# Side-chain swaps in a nanobody directed at a DUF2508 protein

A tryptophan, set on a helix among hydrophobic side chains and flanked by charged ones, is the most distinctive residue of the site examined here. It belongs to a DUF2508 domain-containing protein from Paenibacillus sp. IHBB 10380, and the sequence used may be a single domain of that protein. The binder is a 122-residue nanobody. All structures and outcomes described here are computed, so each statement about binding is a model's prediction rather than a measurement.

Target sequence: MKKTWNSWFKKELEEERAEKRSLYTEVLRARARWEEAVMYFEEASGVEEIDYAIHMLEAAEIKYQMYLKQAKKIGLDRSQIYDVEESAV

Starting nanobody: QVQLQESGGGSVQAGGSLKLSCAASGRTFSVFSIGWFRQAPGQDREFVATIRLYGNTYYADSVKGRFTISRDNAKNTGYLQMNSLKPEDTAVYYCAAGLPGDYDDESEYKYWGQGTQVTVSS

Predicted starting complex, target first:
Amino acid sequence: MKKTWNSWFKKELEEERAEKRSLYTEVLRARARWEEAVMYFEEASGVEEIDYAIHMLEAAEIKYQMYLKQAKKIGLDRSQIYDVEESAV
Amino acid sequence: QVQLQESGGGSVQAGGSLKLSCAASGRTFSVFSIGWFRQAPGQDREFVATIRLYGNTYYADSVKGRFTISRDNAKNTGYLQMNSLKPEDTAVYYCAAGLPGDYDDESEYKYWGQGTQVTVSS
């Protein structure tokens, strides 16, 4: 009973930590892609390339917002996310 | 590098109007969200309004219906039209720019102006 309960609880904690770490990585990647889309837009020329760049920007923003929302649901600290963002830029 | 400068602050009577401007320099800020925040004496800085690149606007409940945020990307400038001003709107108003996931989270705005004082007397 005690060992089985402790093993189950420890496994739940490890799975929670792994989920947070994975989602944290996705938040960072989505942020970086949004910033990359900004740079692509700044380099774009011509009507078609600018139109494409605008859609890239919109999609990247939505993807970042989606992962950020998921991160908050599982209790990731917003300050930790933003602090790492500074070094990624 | 983006540098922001607010202008248009001043003193008005309650019920009056002011239009704040936020001029950006350095590189174009047309891809950033433009936000306005304000800080009254003795209070934390609070969200006022944000306009995203694609025109979506968001407002704090306390200013909704009275303030209108807008942007002119050709002039690299954002605006905050403030109507029906109240004494409780008295604060230093800050323009900010960045890529916020949450539009009201000041920590996601990378660039900030120095602020402009708005004073509303009864």

Residues are numbered sequentially along each chain, not by an antibody convention. Every swap is made in the nanobody, and each design is built on and compared with the current lead, initially the starting sequence.

At the outset, CDR1 meets the target's Val38, Phe41, Glu42 and Leu57, and CDR2 meets its Ile54, Glu58 and Glu61. CDR3 runs from the target's Arg31 and Trp34 across Tyr64 to Lys72, Arg78 and Tyr82.

## Val31Ile

Val31Ile, in CDR1, is predicted to be deleterious. The valine rests on a hydrophobic patch formed by the target's Val38, Phe41 and Leu57, whereas the isoleucine design cannot be placed reliably. The chemistry is conserved, so the patch may simply lack room for another carbon.

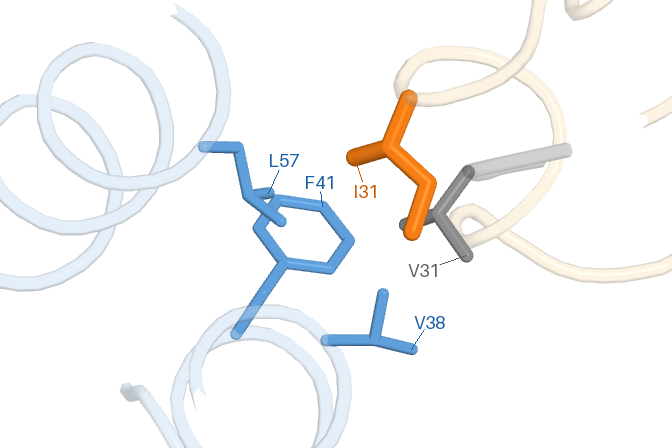
Val31Ile beside the target's Val38, Phe41 and Leu57, with the old side chain gray, the new one orange and target residues blue. Each close-up shows one of several predicted models, with close polar atoms joined by dashes; only those that persist from model to model count as bonds in the text.

## Arg52Trp

With Arg52Trp in CDR2, the nanobody is expected to be a weaker binder. The arginine forms a salt bridge with the target's Glu61, which a bulky, uncharged indole cannot reproduce, and no dependable binding mode emerges.

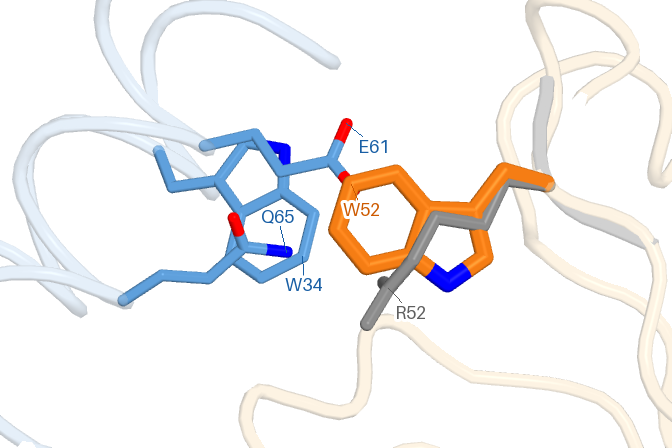
Arg52Trp, overlaid on the earlier pose, near the target's Trp34, Glu61 and Gln65.

## Leu99Tyr, Asp105Met and Glu108Tyr

Together, the CDR3 swaps Leu99Tyr, Asp105Met and Glu108Tyr are predicted to be deleterious. Leu99 lies against the target's Trp34, Glu35 and Val38. Asp105 pairs with the target's Arg78, while Glu108 pairs with its Arg31 and hydrogen-bonds to its Tyr64. The design, whose position is uncertain, both removes acids and adds bulk, and these effects cannot be separated.

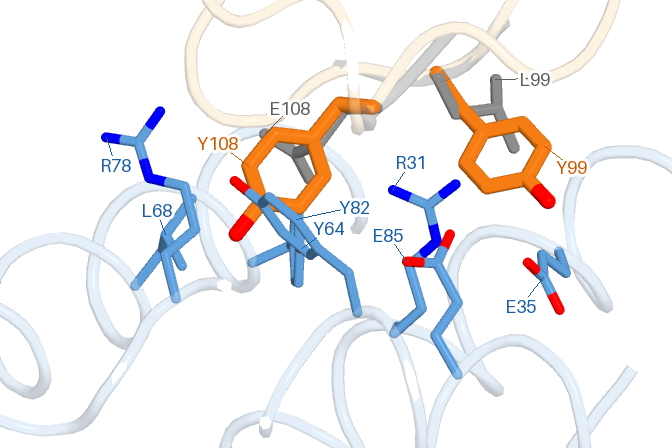
Glu108Tyr and Leu99Tyr, overlaid on the earlier pose, near the target's Arg31, Glu35, Tyr64 and Tyr82.

## Arg52His, Tyr54Asn and Leu99Trp

A weaker binder is expected from Arg52His and Tyr54Asn in CDR2 combined with Leu99Trp in CDR3. Tyr54 contacts the target's Ile54 and Glu58 and hydrogen-bonds to their backbone. Asparagine has less reach, histidine is a poor substitute in the salt bridge to the target's Glu61, and tryptophan may crowd position 99. Any of these could explain why the complex is poorly defined.

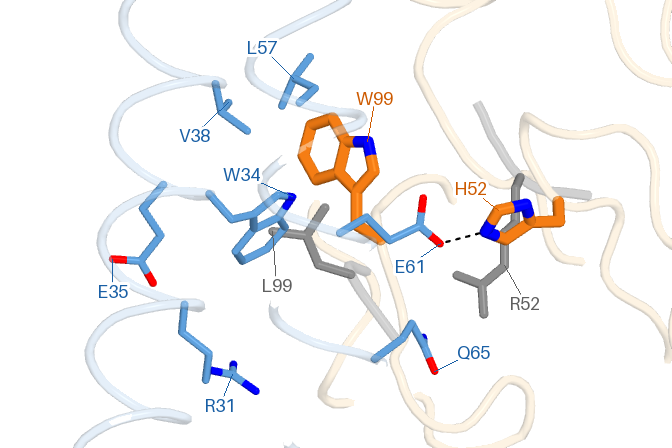
Leu99Trp and Arg52His near the target's Trp34, Val38 and Glu61.

## Pro100Ile

Pro100Ile, in CDR3, is predicted to be neutral. The proline only grazes the target's Trp34 and Gln65, whereas isoleucine packs against its Arg31, Trp34 and Tyr64 and makes a backbone hydrogen bond to Gln65. However, the nanobody shifts, and Leu99 loses its hold on the target's Arg31 and Trp34. Gains and losses appear to cancel, and the swap is not kept.

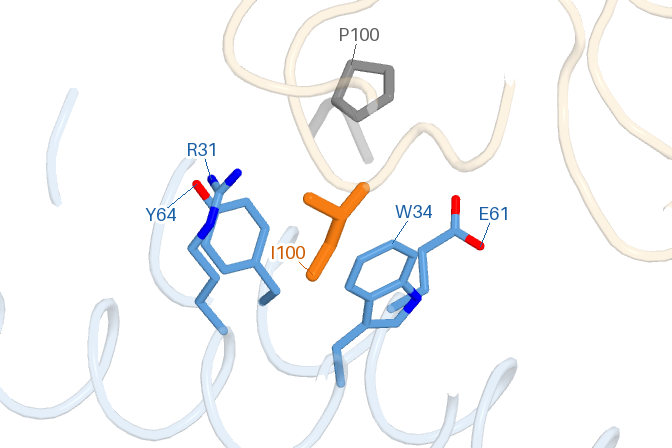
Pro100Ile among the target's Arg31, Trp34, Glu61 and Tyr64.

## Asp105Met

On its own, Asp105Met is expected to leave binding about the same. The salt bridge to the target's Arg78 disappears and methionine finds no lasting partner, which suggests that this ion pair is dispensable. Elsewhere, Gly101 gains a backbone hydrogen bond to the target's Gln65, while Glu108 leaves the target's Tyr64. The current lead stands.

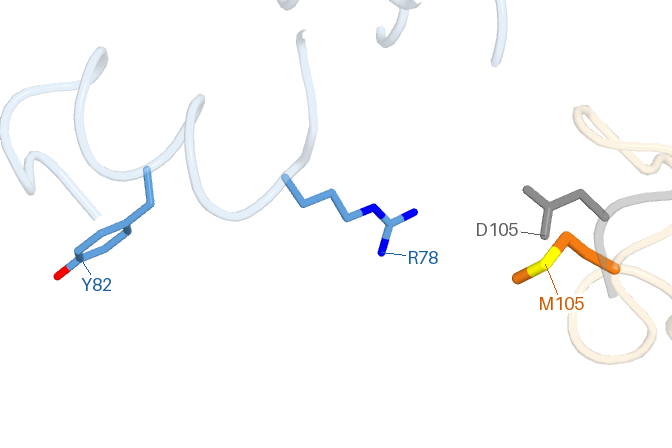
Asp105Met near the target's Arg78 and Tyr82.

## Gly101Glu, Asp102Ser and Lys110Arg

The prediction for Gly101Glu, Asp102Ser and Lys110Arg, all in CDR3, is deleterious. Gly101 skims the target's Trp34, Tyr64, Gln65 and Leu68, Asp102 forms salt bridges with its Lys72 and Arg78, and Lys110 has no regular partner. The design has no trustworthy placement, perhaps through crowding at position 101 or loss of charge at 102.

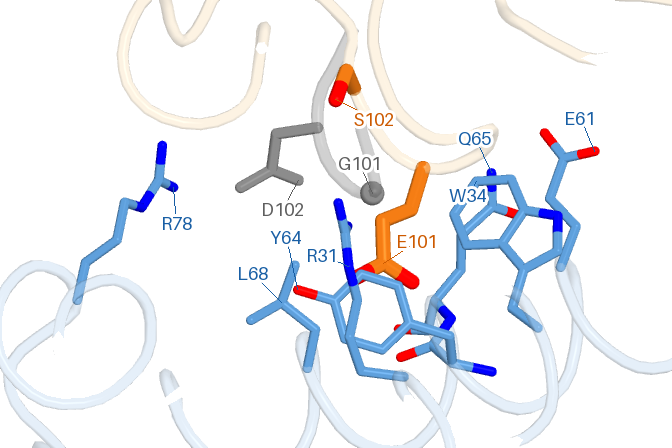
Gly101Glu and Asp102Ser, overlaid on the earlier pose, near the target's Trp34, Tyr64, Leu68 and Arg78.

## Arg52Lys, Leu99Val and Glu108Trp

The design carrying Arg52Lys, Leu99Val and Glu108Trp is expected to be a weaker binder. Lysine keeps the charge facing the target's Glu61 but is shorter, valine offers less surface to the target's Trp34, and tryptophan cannot form the salt bridge to its Arg31. With the binding mode unresolved, no single swap can be blamed.

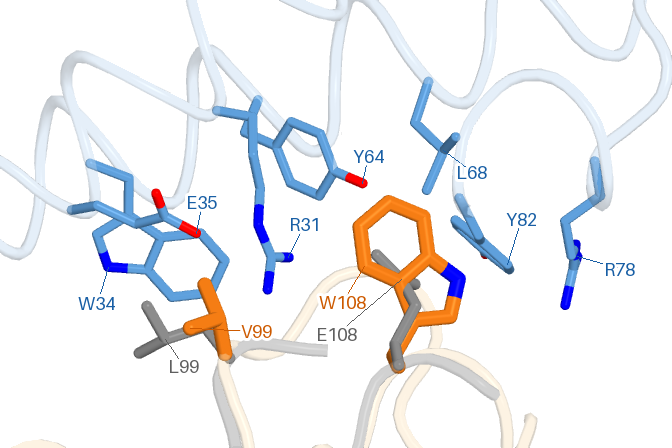
Leu99Val and Glu108Trp, overlaid on the earlier pose, near the target's Arg31, Trp34 and Tyr64.

## Ser30Asp

Ser30Asp, in CDR1, is predicted to be deleterious. The serine just brushes the target's Phe41, and the aspartate design fails to settle in a credible position. A carboxylate may be unwelcome beside an aromatic ring and near the target's acidic Glu42 and Glu43.

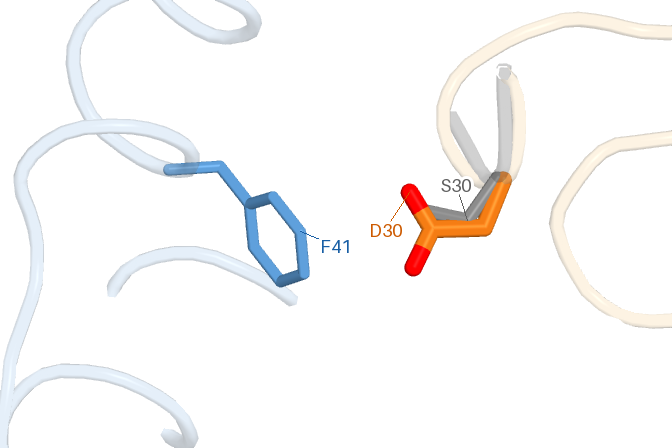
Ser30Asp, overlaid on the earlier pose, beside the target's Phe41.

## Ser107Arg

Ser107Arg, in CDR3, comes out as neutral in the prediction. Both residues lie against the target's Tyr82, although arginine also brings a positive charge near the target's Arg78. This peripheral position seems tolerant, but the swap offers no advantage and is set aside.

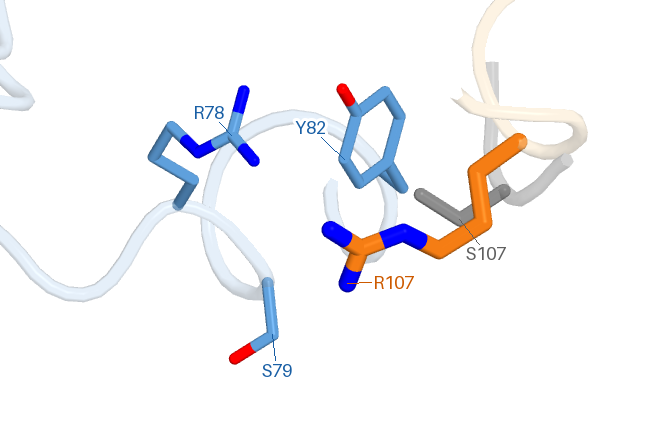
Ser107Arg near the target's Arg78, Ser79 and Tyr82.

## Val31Leu, Pro100Gln and Gly101Gln

Combining Val31Leu, Pro100Gln and Gly101Gln is expected to give a weaker binder. Each enlarges a residue close to the target, the first at its Phe41 patch and the others beside its Trp34 and Gln65. No convincing complex results, which is consistent with crowding but does not locate it.

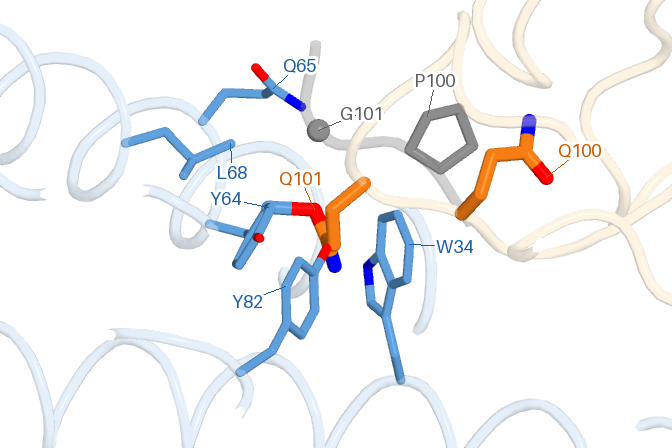
Gly101Gln and Pro100Gln near the target's Trp34, Tyr64, Gln65 and Leu68.

## Asp102Thr

Asp102Thr is predicted to be deleterious. Threonine cannot maintain the salt bridges to the target's Lys72 and Arg78, and the nanobody's placement becomes doubtful. In the starting design, this acid seems to matter more than Asp105, though it may also help shape CDR3.

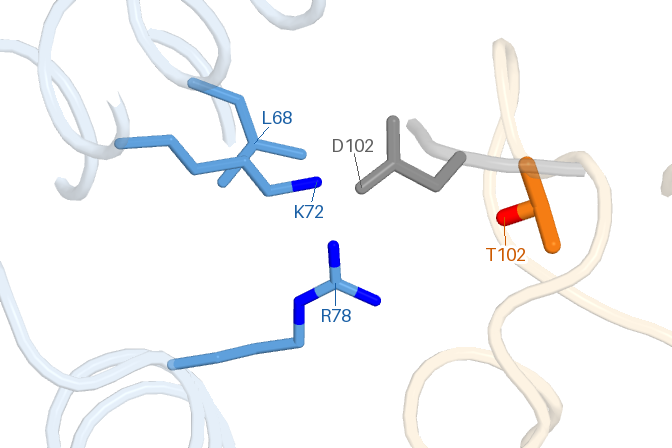
Asp102Thr, overlaid on the earlier pose, near the target's Leu68, Lys72 and Arg78.

## Arg27Tyr

Weaker binding is expected after Arg27Tyr in CDR1. Arginine forms a salt bridge with the target's Glu42, and with tyrosine no reliable arrangement is found. A flexible, positive hydrogen-bond donor probably suits this acidic end of the helix better than a neutral ring.

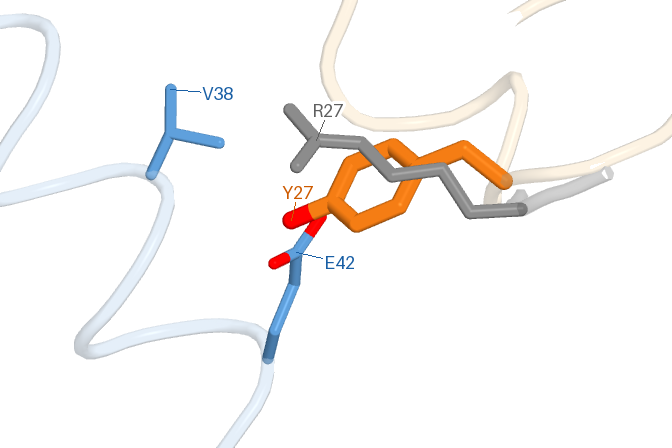
Arg27Tyr, overlaid on the earlier pose, near the target's Val38 and Glu42.

## Ile34Thr

Ile34Thr, in CDR1, is predicted to be strongly beneficial. Neither residue makes sustained contact with the target, so the effect appears indirect. Arg27 gains a hydrogen bond to the backbone of the target's Glu42, Thr28 also hydrogen-bonds to that glutamate, and Phe32 settles against the target's Val38. Position 34 usually points into the nanobody core, where a smaller residue may let the loop sit differently. This design becomes the current lead.

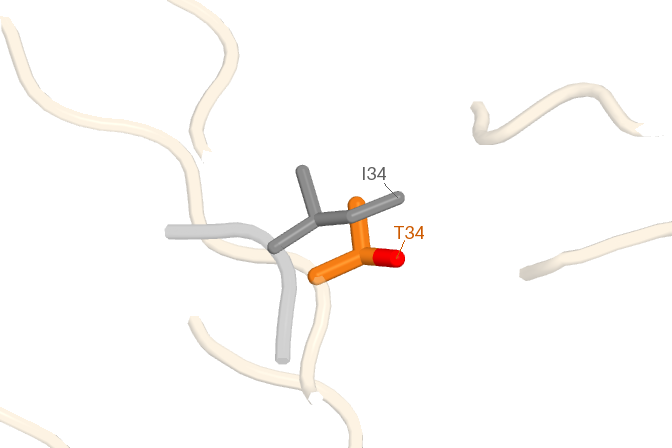
Ile34Thr, with no target residue close enough to be drawn.

## Gly101Thr

Gly101Thr is expected to make a much weaker binder. Where glycine lightly touches the target's Trp34, Tyr64, Gln65 and Leu68, threonine leaves the complex without a dependable geometry. Together with the glutamate and glutamine designs, this isolated swap suggests that the position lacks room for a side chain or needs glycine's backbone freedom.

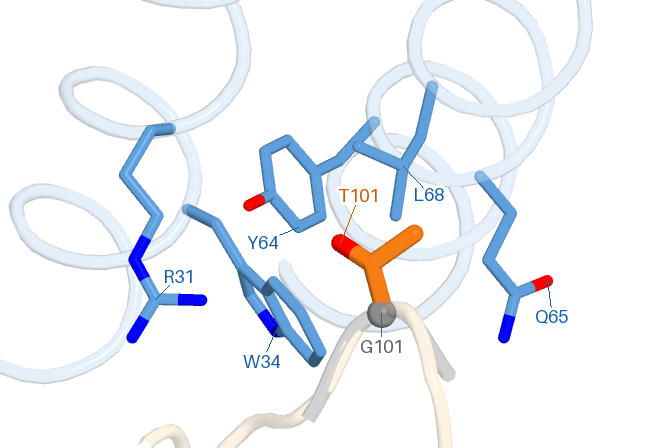
Gly101Thr, overlaid on the earlier pose, among the target's Trp34, Tyr64, Gln65 and Leu68.

## Tyr54Arg

Tyr54Arg is predicted to be beneficial. In the current lead, the tyrosine rests on the target's Glu61, while arginine lies along its Glu58. No salt bridge appears, but a positive side chain plausibly complements this acidic helix face. The swap joins Ile34Thr in the current lead.

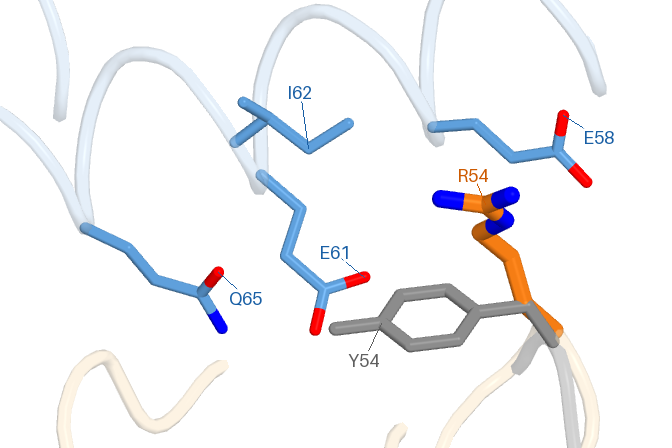
Tyr54Arg near the target's Glu58, Glu61, Ile62 and Gln65.

## Lys110Arg

Taken alone, Lys110Arg is predicted to be neutral. The charge is unchanged, and neither side chain engages the target consistently. The current lead keeps its lysine.

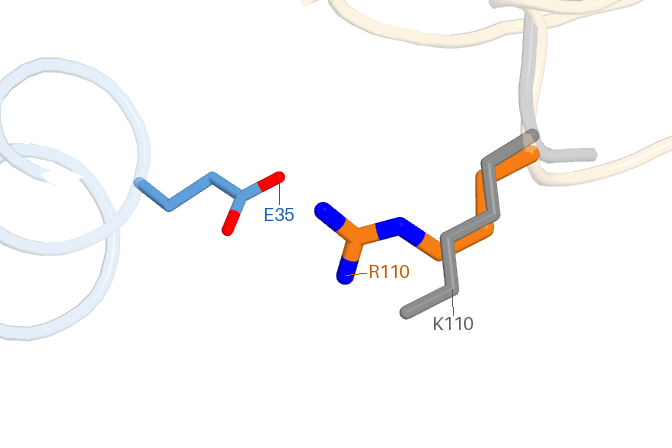
Lys110Arg near the target's Glu35.

## Arg52Tyr

A much weaker binder is expected from Arg52Tyr. Tyrosine preserves the packing against the target's Glu61 but gives up the salt bridge. As with tryptophan, the lost charge pairing seems costly when nothing else is changed to compensate.

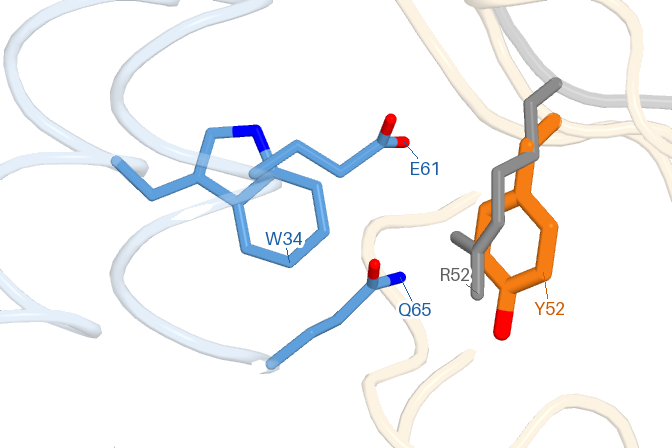
Arg52Tyr near the target's Trp34, Glu61 and Gln65.

## Arg52Tyr, Leu99Pro and Lys110Arg

Arg52Tyr, Leu99Pro and Lys110Arg are together predicted to be beneficial. Tyr52 again lacks the salt bridge but now contacts the target's Gln65 as well as Glu61. Pro99 packs against the target's Arg31 and Trp34, giving up leucine's contacts with Glu35 and Val38 and its backbone hydrogen bond to Arg31. Arg110 forms a salt bridge with the target's Glu35, despite nearing the like-charged Arg31.

Elsewhere, Phe32 reaches the target's Trp34, Leu53 and Arg54 engage its Glu61, and Glu108 loses a hydrogen bond to its Tyr82. Since neither Arg52Tyr nor Lys110Arg helps alone, proline may reshape CDR3 so that both fit. It is never tested separately, however, so the gain belongs to the combination, which becomes the current lead.

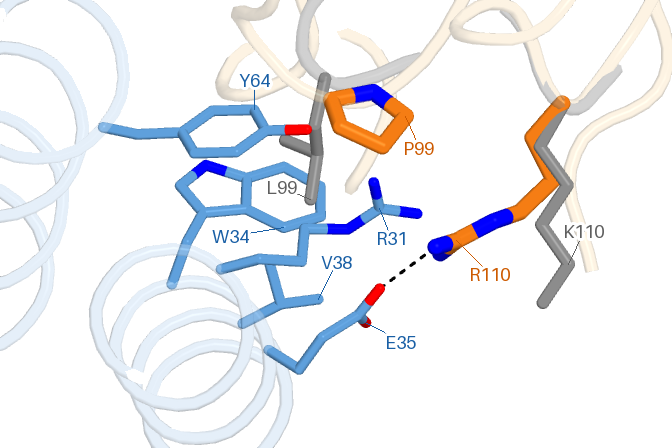
Leu99Pro and Lys110Arg near the target's Arg31, Trp34, Glu35 and Val38.

## The resulting design

The best design overall carries Ile34Thr, Arg52Tyr, Tyr54Arg, Leu99Pro and Lys110Arg. Its interface is modelled with confidence, and it is expected to be a far stronger binder than the starting nanobody.

Final sequence: QVQLQESGGGSVQAGGSLKLSCAASGRTFSVFSTGWFRQAPGQDREFVATIYLRGNTYYADSVKGRFTISRDNAKNTGYLQMNSLKPEDTAVYYCAAGPPGDYDDESEYRYWGQGTQVTVSS

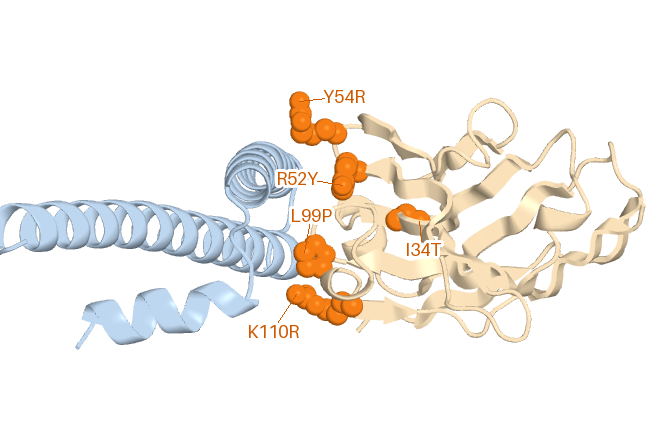
The whole final complex, with the target pale blue, the nanobody pale orange and side chains that differ from the start shown as orange spheres.

## What the target asks of a binder

The predictions favor close nonpolar packing at the center of the site. The binder's Phe32, Pro99 and Pro100 surround the target's Trp34, and its compact Val31 sits on the target's Phe41 and Leu57. Threonine is preferred to isoleucine at binder position 34, apparently for its effect on CDR1.

Around this center, the predictions favor complementary polar groups. Arg27 donates hydrogen bonds to the backbone around the target's Glu42, and Arg54, alongside Leu53, covers the face bearing its Glu58 and Glu61. Glu108 pairs with the target's Arg31 and hydrogen-bonds to its Tyr64, while Arg110 pairs with its Glu35. Position 52 is better served by arginine, unless tyrosine arrives with Pro99 and Arg110. Positions 105 and 107 appear more forgiving.

The predictions argue against enlarging Val31 or Gly101, placing an acid at position 30, or exchanging Arg27 for tyrosine. Asp102 is also best retained, although its salt bridges are not among the final contacts.